Engineer: The target is a HEAT repeat protein from Actinomycetes: MGSESVAVREVIANFAQWSADRRFSALRSLVPEDDDGPLLASFLLAVAADVSEDDLVRIEAVRVFEILQIDDDSLAERCRTALIHLARTDDDWDVRNAAGCAVFDLPGAERELETMRSMIAAEQEGFVRENVGAALDMFLRRRDSAWGVSDK

The starting design is a 65-residue minibinder: MSEKPPRMKVIFDIDLNSPEWEEKLEEFLDTLEELKENADIVKLKEFIDRSRKYIRYIIVWREKQ

Where do they meet?

Analyst: Three binder strands and nearby loops lie across the target's helices. The site runs from an acidic target loop at Glu33 and Asp34, past Arg28, Arg63 and Ile67, to a patch around Trp93, Asp94 and Asn131. All structures and outcomes here are computed, and none has been confirmed by experiment.

Engineer: Would Lys43Ile, on the binder's second strand, outcompete the starting design?

Analyst: Yes, it is predicted to. Lys43 hydrogen-bonds to the backbone of target Glu66 and rests against target Ile67. Isoleucine gives up the bond but keeps the nonpolar contact, which it probably suits better. Binder Arg7 also trades its salt bridge with target Asp34 for packing and gains a hydrogen bond to target Gln69. This becomes the working design.

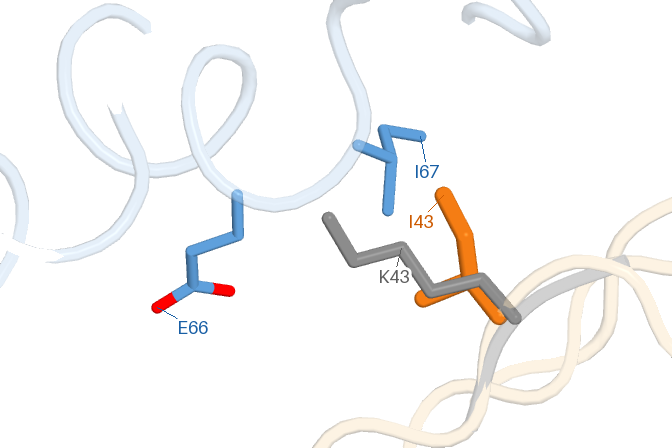
Lys43Ile beside target Glu66 and Ile67, with the old side chain gray, the new one orange and target residues blue. In every panel, a dashed line is a polar contact in that particular model; only those that persist from model to model count as bonds in the text.

Engineer: Is Arg62Tyr, on the third strand, an upgrade?

Analyst: No, a large predicted downgrade. Arginine forms salt bridges with target Glu33 and Asp34, whereas tyrosine only grazes Glu33. Although binder Arg7 regains its bridge to Asp34, the acidic loop seems to need a positive charge here too.

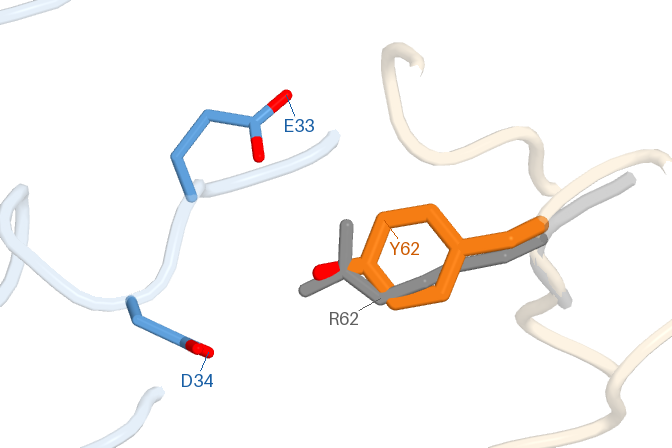
Arg62Tyr beside target Glu33 and Asp34.

Engineer: Would Ile43Gln + Ser51Gly + Arg56Glu be a gain or a loss for binding?

Analyst: A heavy predicted loss, with no reliable placement of the binder. In the working design, Ile43 meets target Ile67, loop residue Ser51 meets target Trp93 and Phe127, and third-strand Arg56 pairs with target Glu60. Glutamate might repel Glu60, but the three effects cannot be separated.

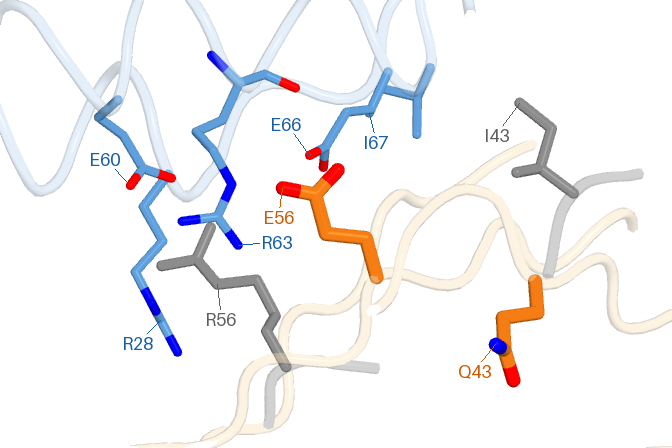
Arg56Glu and Ile43Gln laid onto the earlier pose, near target Arg28, Glu60, Arg63 and Ile67.

Engineer: Is Arg50Tyr + Ser51Gly + Ile58Thr deleterious to binding?

Analyst: No, it is predicted to be advantageous. In the binder's loop, Arg50 has a salt bridge with target Glu130. Tyrosine loses that but lies against both Glu130 and Asn131, its backbone hydrogen-bonding to the latter. Gly51 gives up most of serine's contact with the target's aromatic rings, and third-strand Thr58 only brushes target Glu66 and Ile67. The new loop contacts may outweigh those losses, though no single substitution can take the credit. All three enter the working design.

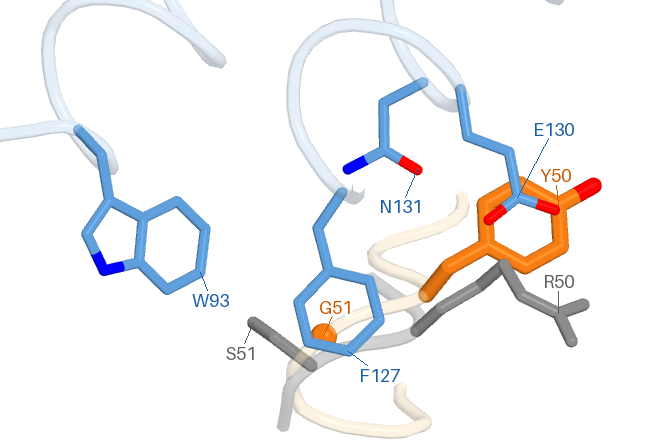
Arg50Tyr and Ser51Gly with target Trp93, Phe127, Glu130 and Asn131.

Engineer: Is binding enhanced by Ile11Leu, on the first strand?

Analyst: No, the prediction has it sharply diminished. Ile11 rests against target Arg28, and with leucine no dependable pose emerges. Isoleucine branches close to the backbone, which favors strands, so shape may matter here beyond hydrophobicity.

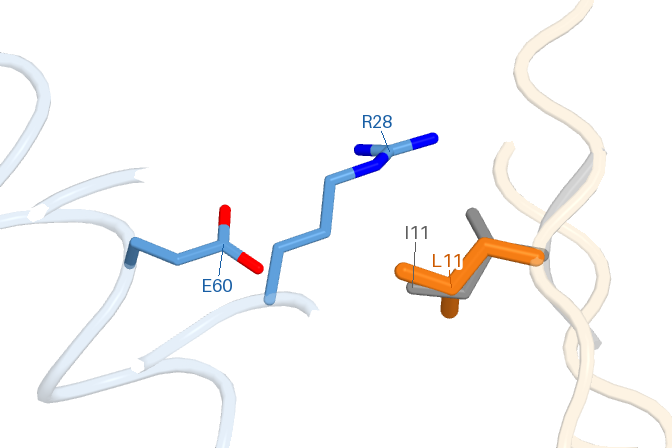
Ile11Leu laid onto the earlier pose, near target Arg28 and Glu60.

Engineer: Tell me plainly whether Lys9Ile + Arg56Tyr + Thr58Val helps or harms binding.

Analyst: It harms predicted binding badly. First-strand Lys9 hydrogen-bonds to the backbone of target Arg28 and Leu30, which an isoleucine side chain cannot do, and only the contact with target Val31 survives. Tyr56 stays against target Arg63 but loses the Glu60 salt bridge, while Val58 remains marginal. The lost polar contacts are likely causes, in unknown proportions.

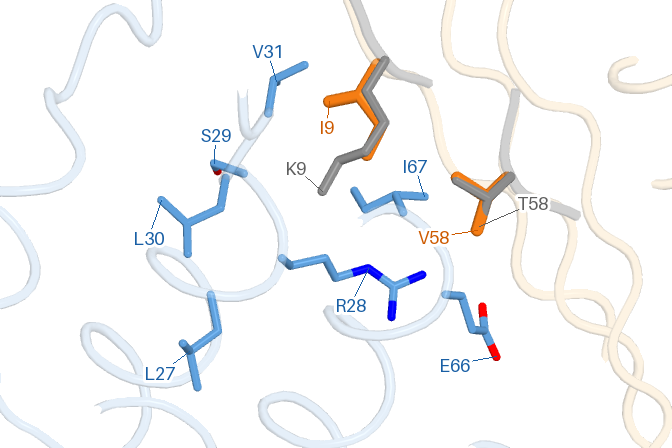
Lys9Ile and Thr58Val with target Arg28, Leu30, Val31, Glu66 and Ile67.

Engineer: Would Met8Tyr + Phe47Gln + Asp49Tyr outcompete the working design?

Analyst: No, it is expected to lose by a wide margin, and its placement is uncertain. Beforehand, first-strand Met8 hardly reaches target Val31. On the second strand, Phe47 lies against target Arg63 and Cys101, and Asp49 sits near target Asp94. Removing the Phe47 ring could cost packing, but either tyrosine might also contribute.

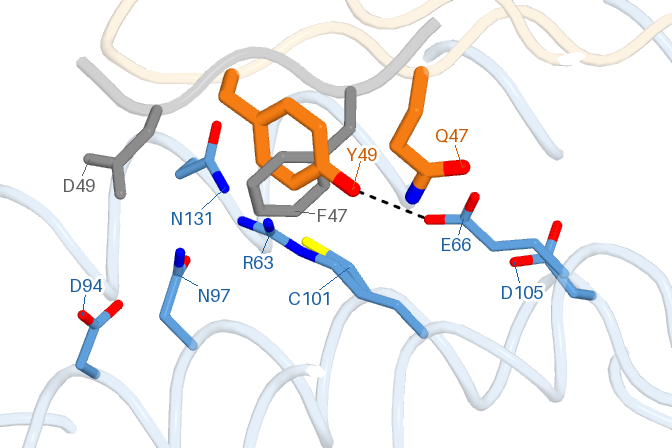
Phe47Gln and Asp49Tyr with target Arg63, Asp94, Cys101 and Asn131.

Engineer: Is Asp49Asn an upgrade?

Analyst: Yes, a predicted upgrade. Aspartate puts a negative charge beside target Asp94, while the similarly sized, neutral asparagine hydrogen-bonds to it. Turning repulsion into attraction probably explains the gain. Binder Ile48 also gains a backbone hydrogen bond to target Asn131, and binder Arg52 settles against Asp94. The working design takes on Asn49.

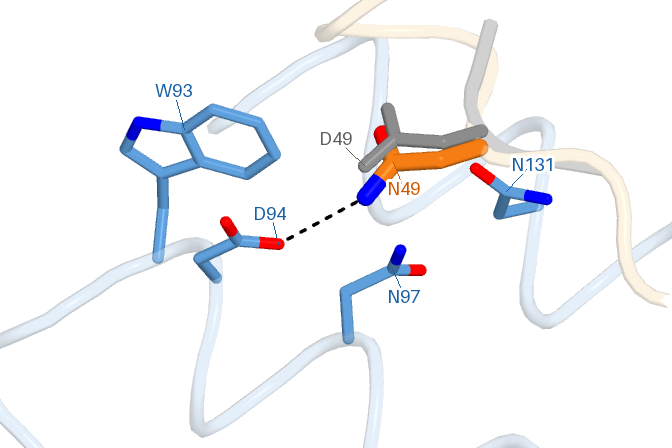
Asp49Asn among target Trp93, Asp94, Asn97 and Asn131.

Engineer: Would Arg7Asn, in the loop before the first strand, be a gain or a loss?

Analyst: A large predicted loss. Arg7 hydrogen-bonds to target Gln69 and the backbone of Pro32 and Ile67, holds Glu33 through its own backbone, and forms a salt bridge with Asp34. The variant has no trustworthy pose, presumably because a short, neutral side chain cannot span that network.

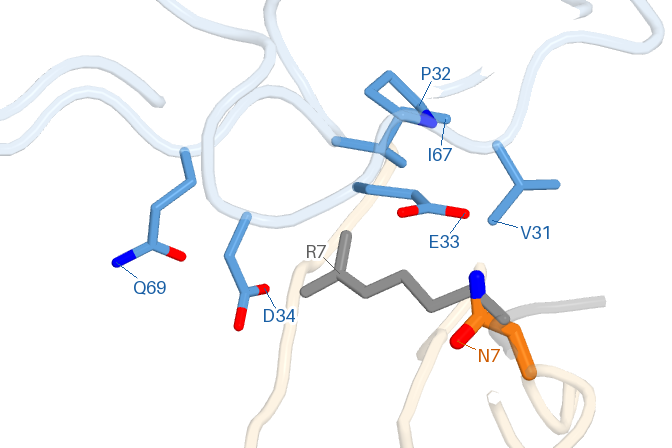
Arg7Asn with target Pro32, Glu33, Asp34, Ile67 and Gln69.

Engineer: Is Arg7Lys + Asn49Asp + Arg56Glu deleterious?

Analyst: Yes, severely so in the prediction, which cannot place the binder reliably. Lysine keeps the charge of Arg7 but lacks its branched group of hydrogen-bond donors. Asp49 and Glu56 would put acids near target Asp94 and Glu60, in place of a hydrogen bond and a salt bridge. Any of these could hurt.

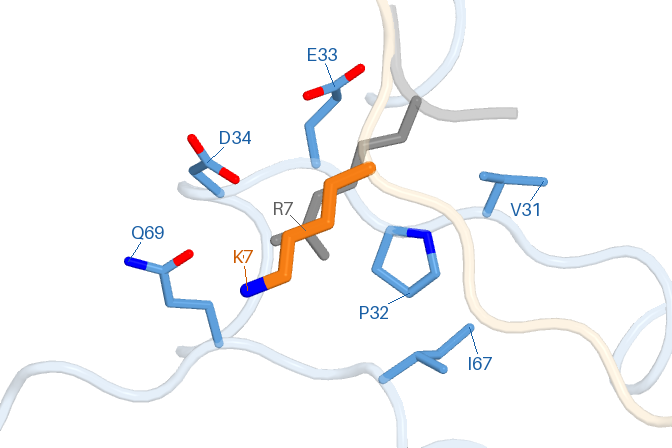
Arg7Lys laid onto the earlier pose, near target Pro32, Glu33, Asp34 and Gln69.

Engineer: Is binding enhanced by Asp13Glu, on the first strand?

Analyst: No, predicted binding is essentially unaltered. Both acids form a salt bridge with target Arg28, suggesting that the pairing tolerates a little extra length. The working design keeps Asp13.

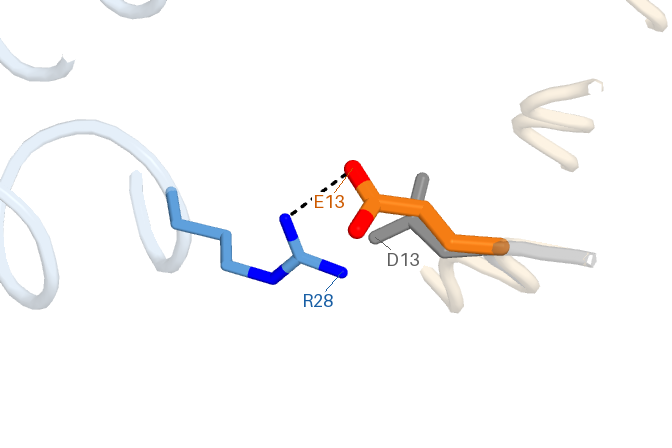
Asp13Glu beside target Arg28.

Engineer: Tell me plainly whether Tyr50Thr helps or harms.

Analyst: It greatly harms modelled binding. Tyr50 lies along target Glu130 and Asn131, and threonine leaves the pose unresolved. A small, branched side chain probably cannot cover the same surface.

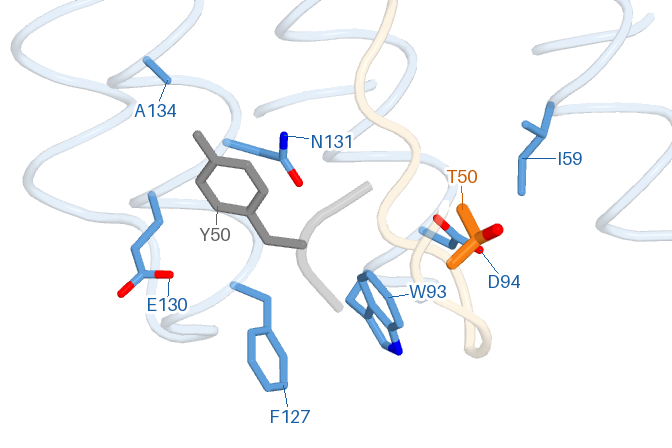
Tyr50Thr laid onto the earlier pose, near target Phe127, Glu130, Asn131 and Ala134.

Engineer: Would Asn49Tyr outcompete the working design?

Analyst: No, it is predicted to fall far behind. The hydrogen bond to target Asp94 gives way to glancing contacts. Binder Tyr50 also loses its hold on target Glu130 and Asn131, although binder Arg52 gains a salt bridge to Glu130. The bulky ring appears to unsettle the neighboring loop.

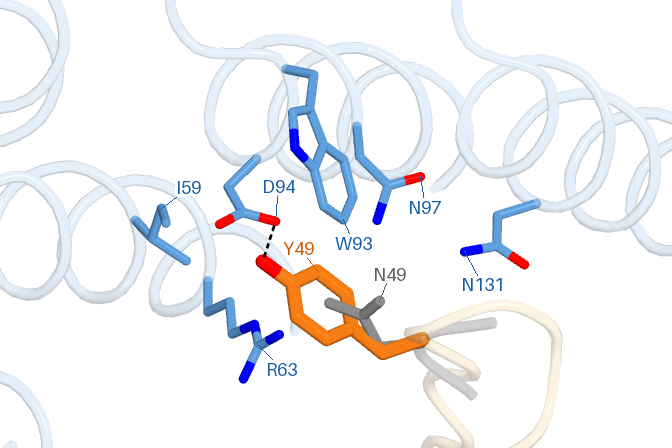
Asn49Tyr among target Arg63, Asp94, Asn97 and Asn131.

Engineer: Is Tyr50Lys an upgrade?

Analyst: No, a steep computed downgrade. Lysine could in principle pair with target Glu130, as arginine does in the starting design, but no credible pose results. As with threonine, losing the ring's packing against Glu130 and Asn131 is a plausible cause.

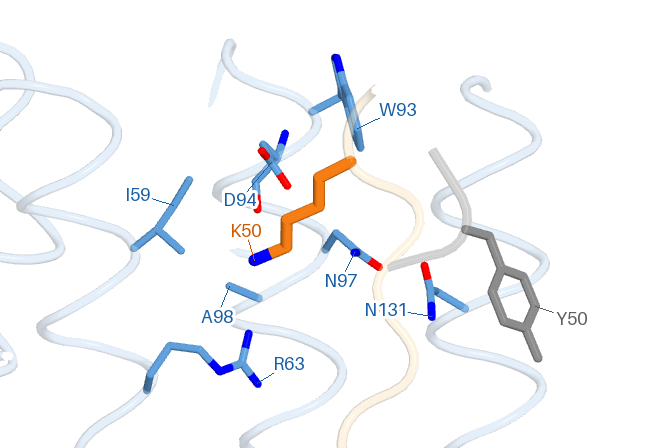
Tyr50Lys laid onto the earlier pose, near target Trp93, Asp94, Asn97 and Asn131.

Engineer: Would Ile48Leu, on the second strand, be a gain or a loss?

Analyst: A major predicted loss. Ile48 makes a backbone hydrogen bond to target Asn131, whereas leucine leans on target Trp93 and Phe127, and the binder shifts. At the far end, binder Lys4 loses its salt bridge to target Asp34, and binder Arg7 its hydrogen bonds to Glu33 and Ile67. The new packing may pull the whole interface out of alignment.

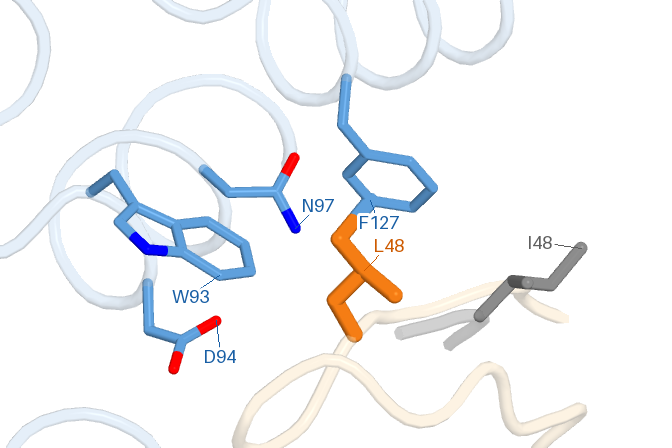
Ile48Leu with the old binder laid onto the new pose, near target Trp93, Asp94, Asn97 and Phe127.

Engineer: Is the loop substitution Pro6Asn deleterious to binding?

Analyst: Yes, it is predicted to be strongly deleterious, with no settled pose. Pro6 scarcely meets target Glu33, so the contacts do not explain this. Proline's rigidity might help position its neighbor Arg7.

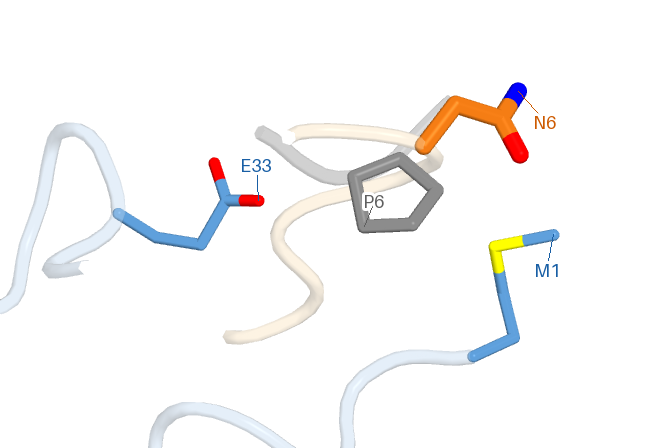
Pro6Asn laid onto the earlier pose, near target Met1 and Glu33.

Engineer: Is binding enhanced by Phe47Met?

Analyst: No, predicted binding is diminished. Methionine keeps the contact with target Arg63 but loses the one with Cys101. A flexible chain seems to fill this space less well than a flat ring.

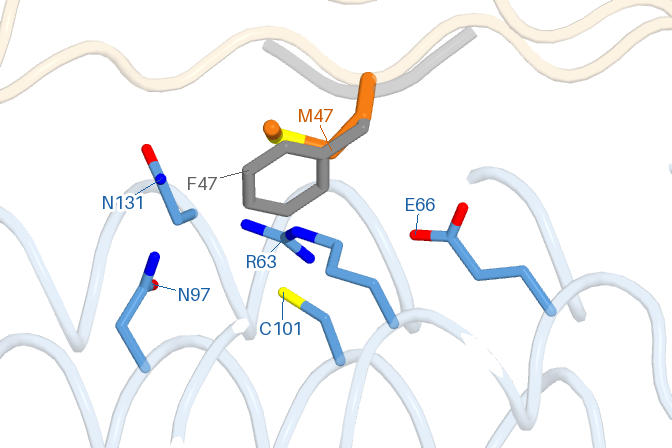
Phe47Met with target Arg63, Glu66, Asn97 and Cys101.

Engineer: Which design comes out best overall?

Analyst: The one carrying Lys43Ile + Asp49Asn + Arg50Tyr + Ser51Gly + Ile58Thr. It has a confidently modelled interface and is predicted to bind far better than the start: MSEKPPRMKVIFDIDLNSPEWEEKLEEFLDTLEELKENADIVILKEFINYGRKYIRYTIVWREKQ

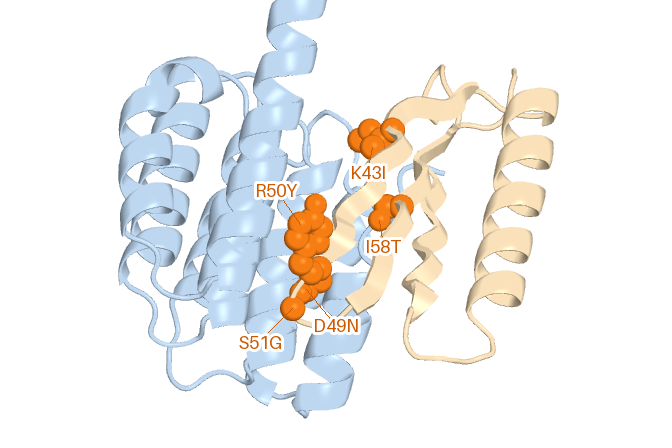
The final complex, with the target pale blue, the binder pale orange and side chains that differ from the start as orange spheres.

Engineer: So what does this target want from a binder?

Analyst: At the target's acidic loop, the predictions favor arginine at binder positions 7 and 62, with proline at 6. Across the middle they favor nonpolar side chains of particular shapes: Ile11 against target Arg28, Ile43 against target Ile67, and Phe47 against target Arg63 and Cys101. At the other end they favor a small, neutral hydrogen-bonding residue, Asn49, facing target Asp94, with Ile48 and the aromatic Tyr50 engaging target Asn131.

Either acid serves at binder position 13. Binder Lys9 and Arg56 look worth keeping for their polar contacts, although that evidence comes only from combined substitutions, as it does for Gly51 and Thr58.

The predictions argue against an acid or a bulky ring at 49, removing the rings at 47 and 50, and stripping positive charge from 7 or 62. They also warn against treating leucine as interchangeable with isoleucine at strand positions 11 and 48.